Interviewer: What surface does this minibinder cover on its target, DNA-directed RNA polymerase subunit Rpo11 from unclassified Candidatus Heimdallarchaeota?

Designer: A largely hydrophobic patch where helices meet strands, with a few charged side chains alongside. Every structure and binding effect discussed here is inferred by computation, not measured.

Interviewer: The target sequence is: MKPMQIKVQAMEKNYIRFQVTEDPHTLFNLLRILTLEEDGVILAGYARDRTFEESLIFQIRTEGDIKPQDVLIKASRKLIENTEQFKKAFEDEYL

The 63-residue binder starts as: SKSTKEEVIEIIEEMIEKVGDKDPEKREKLEEILEKVEEIEDDPDNDEEFLKLLLKAKLVYFA

A model of the two together, with the target as the first chain:
């Protein structure tokens, strides 16, 4: 099993870029979508790097005073919240 | 205002809580990541590492 590795390739005022060596395709696509919902996001993208390691490149570009790290944190909270909403909907069927 | 470290800790703690007793192996992995976050000094110069650990925690949580 390949070790899960995450490399920060760039971290700037309005831009952040990660390389991930292995990832379920749907997780980072969902994270990208949630990131785009935030105000001030110009770009949120992911693509497989098909060179040597078949890794995911995840990136966020923001405008103005919007920090990419704050966007990522907000998207991460929404990701976990959405998972719980799905579970809650199943539980409410018994009431 | 919360630092990046504080925000990351809160998210990982929520992951651990939601896993509960359902998946002891996943819970243990998340707890190991949280421990690494807590060991790193709360300084903006370390935000890169905090975000890296957050993404690792997500990969574990959704595995």
């Amino acid at each position: 099993m390949k070790p899960m590795q995450i490399k920060v390739q760039a971290m700037e005022k309005n831009y952040i870029r990660f390389q991930v060596t292995e990832d379920p395709h749907t997780l980072f696509n969902l994270l990208r979508i949630l990131t785009l919902e935030e105000d001030g996001v110009i770009l949120a993208g992911y693509a497989r790097d098909r060179t040597f390691e078949e890794s995911l490149i995840f990136q966020i570009r923001t405008e103005g005073d919007i920090k990419p790290q704050d966007v990522l944190i907000k998207a991460s909270r929404k990701l976990i919240e959405n998972t719980e909403q799905f579970k809650k909907a199943f539980e409410d069927e018994y009431l | 205002s919360k630092s990046t470290k504080e925000e990351v800790i809160e998210i990982i703690e929520e992951m651990i809580e939601k896993v509960g007793d359902k998946d002891p192996e996943k819970r243990e992995k998340l707890e190991e990541i949280l421990e690494k976050v807590e060991e790193i000094e709360d300084d903006p110069d370390n935000d890169e590492e905090f975000l890296k650990l957050l993404l690792k925690a997500k990969l574990v949580y959704f595995a």

What does I11->A do in the binder's first helix?

Designer: Predicted affinity is lower. I11 rests against target I73 and R77, whereas the alanine variant cannot be placed reliably. A methyl group is probably too small to fill that space.

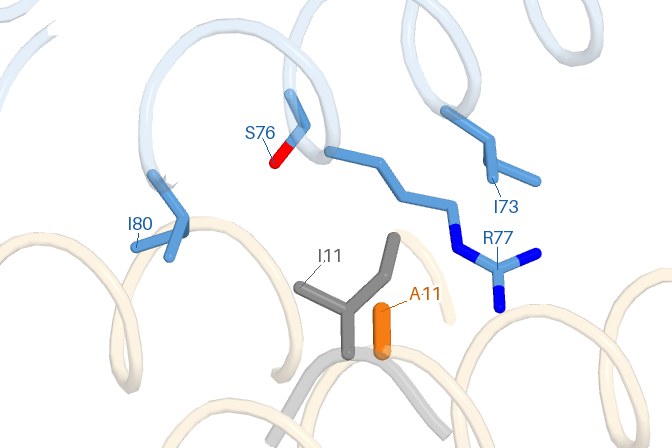
I11->A near target I73, S76, R77 and I80, with the old side chain gray, the new one orange and target residues blue. Throughout, dashed lines are the polar contacts of just the one model drawn; the text follows the consensus of the predictions, so the two can differ.

Interviewer: And L59->R, in the third helix?

Designer: It is predicted to diminish binding. Leucine contacts target M4, I6, D23 and F28. Arginine keeps M4, reaches target M1 and hydrogen-bonds to the backbone of target K2, while binder K52 picks up target V8. These gains apparently cannot replace the hydrophobic packing against I6 and F28.

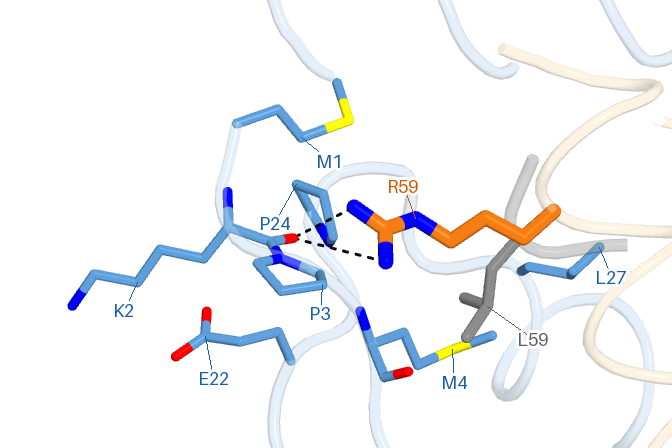
L59->R with target residues including M1, K2 and M4.

Interviewer: What about K52->Y, in the same helix?

Designer: Predicted affinity drops. Lysine lies against I6 on a target strand, and tyrosine leaves the binding arrangement uncertain. A rigid ring may fit there less well than a flexible chain.

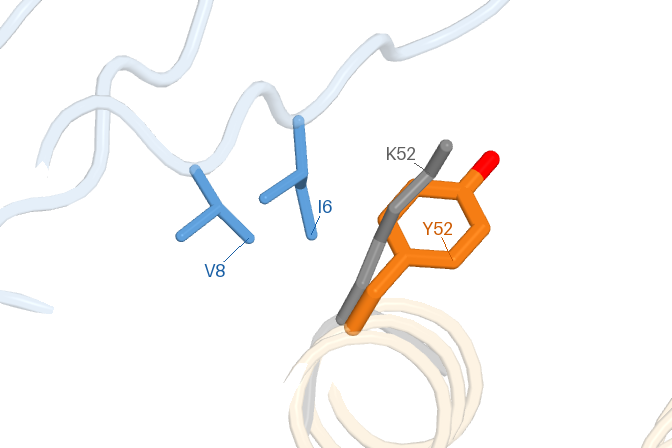
K52->Y beside target I6 and V8.

Interviewer: How does the loop mutation K22->Q fare?

Designer: Predicted affinity is about the same. Glutamine removes a positive charge near target K87 but makes no lasting contact, so that repulsion seems to cost little. K22 stays.

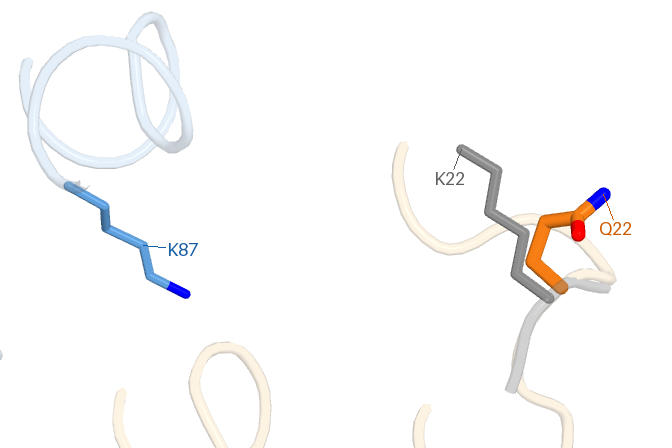
K22->Q with target K87.

Interviewer: What happens with L51->Y, in the third helix?

Designer: Predicted affinity is much lower. Leucine nestles among target M11, F18, Q69 and L72, and the variant has no dependable placement. That mostly nonpolar pocket probably cannot accommodate a larger ring with a hydroxyl.

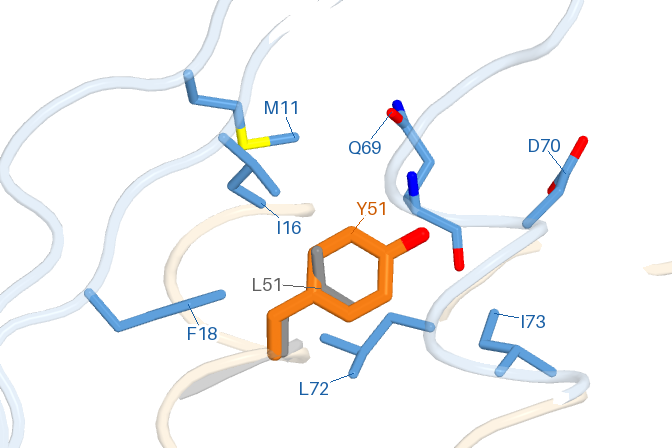
L51->Y laid onto the earlier design's pose, amid target residues including M11, F18, Q69 and L72.

Interviewer: And reversing a first-helix charge with E14->R?

Designer: Predicted binding is essentially unchanged. Glutamate's packing against target I80 gives way to a salt bridge with target E81, perhaps an even trade. The mutation is not kept.

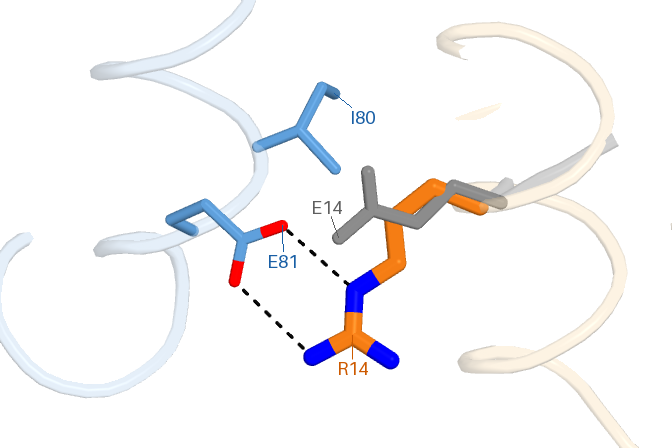
E14->R near target I80 and E81.

Interviewer: What about E10->W, a turn away?

Designer: It is predicted to diminish binding sharply. E10 forms a salt bridge with target R77, which bulky, neutral tryptophan cannot do. That loss may explain why no convincing complex emerges.

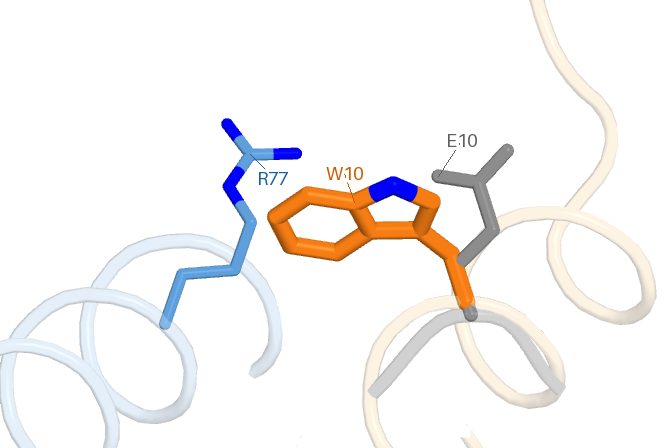
E10->W beside target R77.

Interviewer: How does E7->D, also in the first helix, turn out?

Designer: Predicted affinity is higher, and this becomes the working design. Aspartate, one methylene shorter, keeps the contact with target I73 and the salt bridge to R77, while sitting near the like charge of target D70. These contacts don't explain the gain.

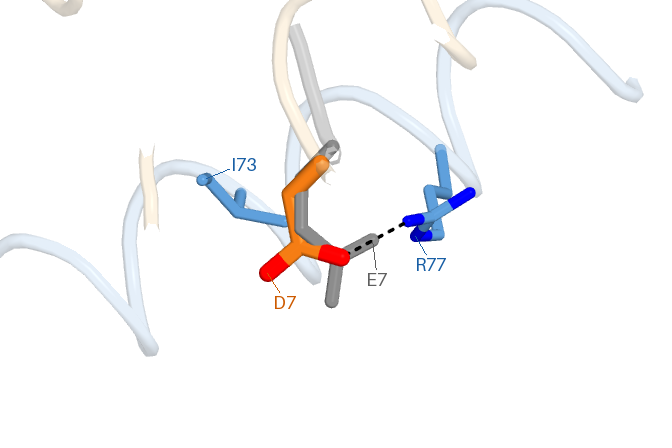
E7->D with target I73 and R77.

Interviewer: What does D47->Y do in the third helix?

Designer: Predicted affinity falls steeply. In the working design, D47 hydrogen-bonds to target Q69. Tyrosine only grazes Q69 and target M11, and binder L51 loses target F18, suggesting that the disturbance spreads into the neighboring pocket.

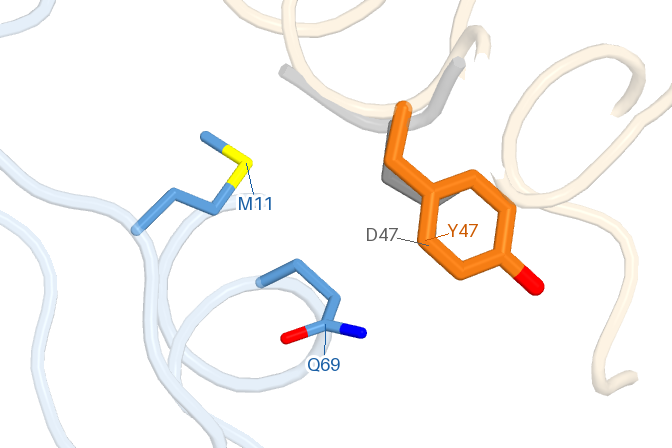
D47->Y near target M11 and Q69.

Interviewer: And D7->Y, back in the first helix?

Designer: This variant has far lower predicted affinity. Aspartate touches target I73 and pairs with R77, but with tyrosine the binder's placement is uncertain. Both acids tried here form that salt bridge, so negative charge probably matters.

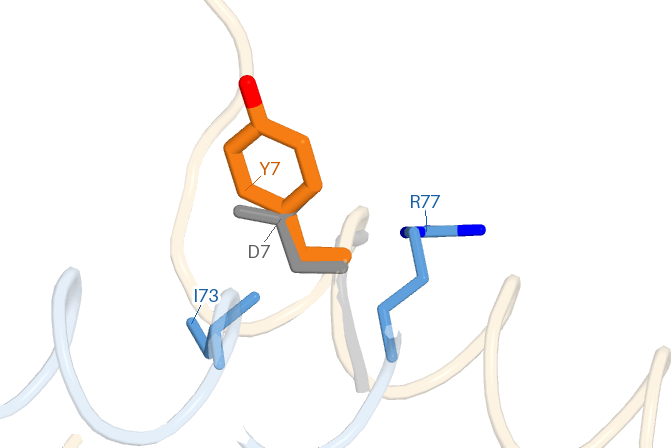
D7->Y beside target I73 and R77.

Interviewer: What about removing a side chain with D47->G?

Designer: That is predicted to diminish binding. The hydrogen bond to target Q69 disappears, and glycine merely brushes target M11. Since both small and large replacements lose ground, the bond itself likely helps. Glycine may also loosen the helix.

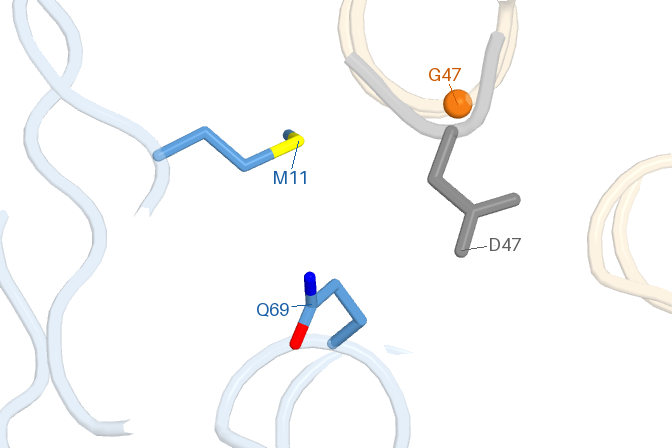
D47->G with target M11 and Q69.

Interviewer: How does K52->R fare?

Designer: It is predicted to boost binding, and it joins D7 in the working design. Arginine retains lysine's contact with target I6 and adds V8. Unlike tyrosine, it remains flexible and positive, and its longer reach plausibly covers more of the strand.

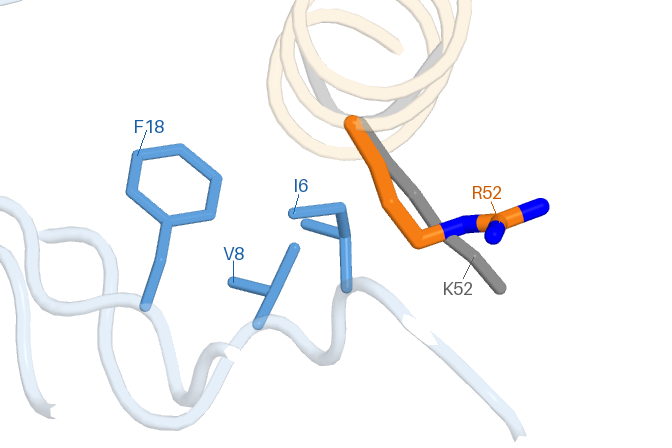
K52->R near target I6, V8 and F18.

Interviewer: What does D47->Y do with R52 in place?

Designer: Again, predicted affinity is much lower. Tyrosine leans on target M11 but gives up the hydrogen bond to Q69. Binder L51 loses target L72, and binder R52 loses target V8. A new backbone hydrogen bond between binder F62 and target H25 apparently cannot compensate.

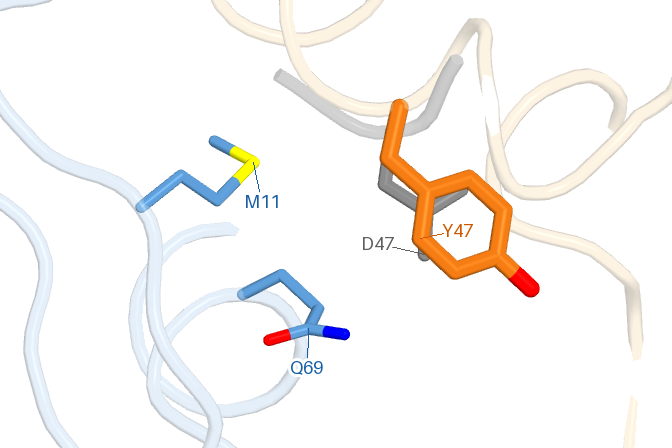
D47->Y beside target M11 and Q69.

Interviewer: And L51->V?

Designer: Predicted affinity is lower. Valine keeps target Q69 but loses leucine's contacts with M11, F18 and L72. Taken with the tyrosine variant, this suggests a pocket sized for leucine, with valine too short and tyrosine too bulky.

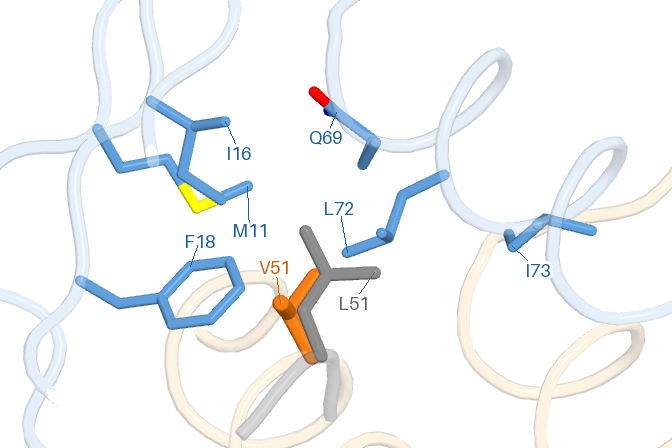
L51->V among target residues including M11, F18, Q69 and L72.

Interviewer: What happens with K58->L, further along the third helix?

Designer: Predicted affinity rises, so L58 enters the working design. Lysine hydrogen-bonds to target S76 and lies against S76 and L79, whereas leucine meets target L31, L79 and I80. Binder L54 now touches S76, and binder Y61 hydrogen-bonds to target T83. An uncharged side chain probably suits these oily surroundings better.

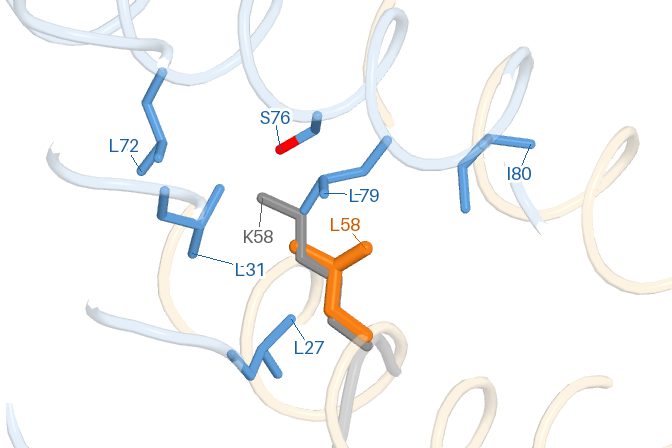
K58->L with target residues including L31, S76, L79 and I80.

Interviewer: And L58->Q at that position?

Designer: Predicted affinity holds about level, and leucine stays. Glutamine exchanges leucine's packing for a hydrogen bond to target S76. Binder L54 loses S76, while binder L59 gains target Q5. The earlier improvement may therefore owe more to removing lysine's charge than to leucine in particular.

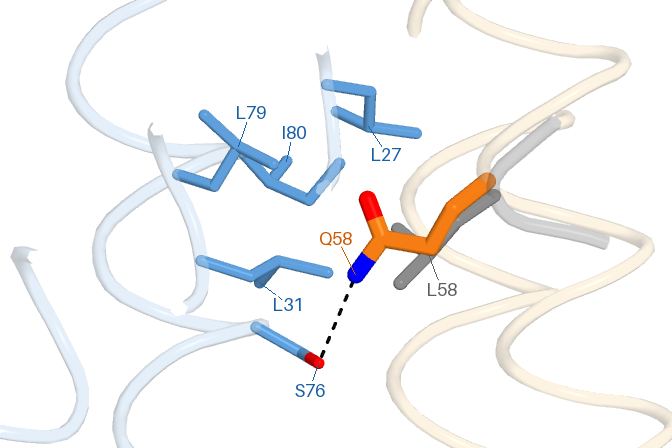
L58->Q near target L27, L31, S76, L79 and I80.

Interviewer: Which design comes out best overall?

Designer: The one carrying E7->D/K52->R/K58->L. Its predicted affinity is much higher than the starting design's, and its interface is modelled with confidence.

Its sequence is: SKSTKEDVIEIIEEMIEKVGDKDPEKREKLEEILEKVEEIEDDPDNDEEFLRLLLKALLVYFA

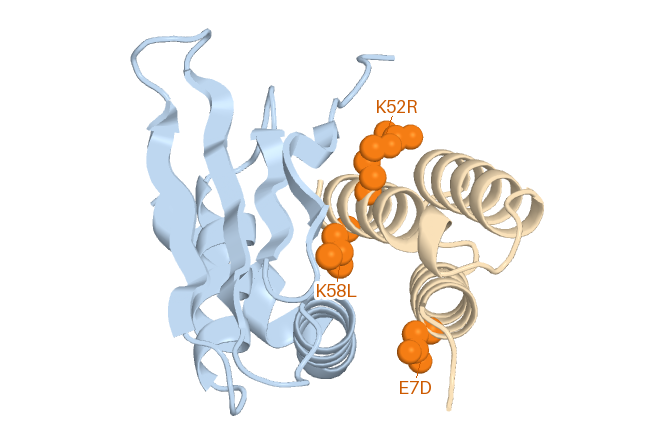
The whole final complex, target pale blue and binder pale orange, with the side chains changed by E7->D/K52->R/K58->L as orange spheres.

Interviewer: So what does this target want from a binder?

Designer: The predictions favor a closely fitted hydrophobic face on the binder's third helix. That means leucine at 51 against target F18 and L72, leucine at 59 against target I6 and F28, and an uncharged leucine or glutamine at 58. Binder L55, Y61 and F62 extend that face, though no variant tests them. Beside it, arginine is favored at 52, along target I6 and V8, and aspartate at 47, bonding to target Q69.

On the first helix, they favor acids at 7 and 10 facing target R77, preferably aspartate at 7, and isoleucine at 11 against target I73. Binder positions 14 and 22 appear more tolerant. The predictions argue against aromatic replacements at 7, 10, 47, 51 and 52, against shrinking 11, 47 or 51, and against positive charge at 58 or 59.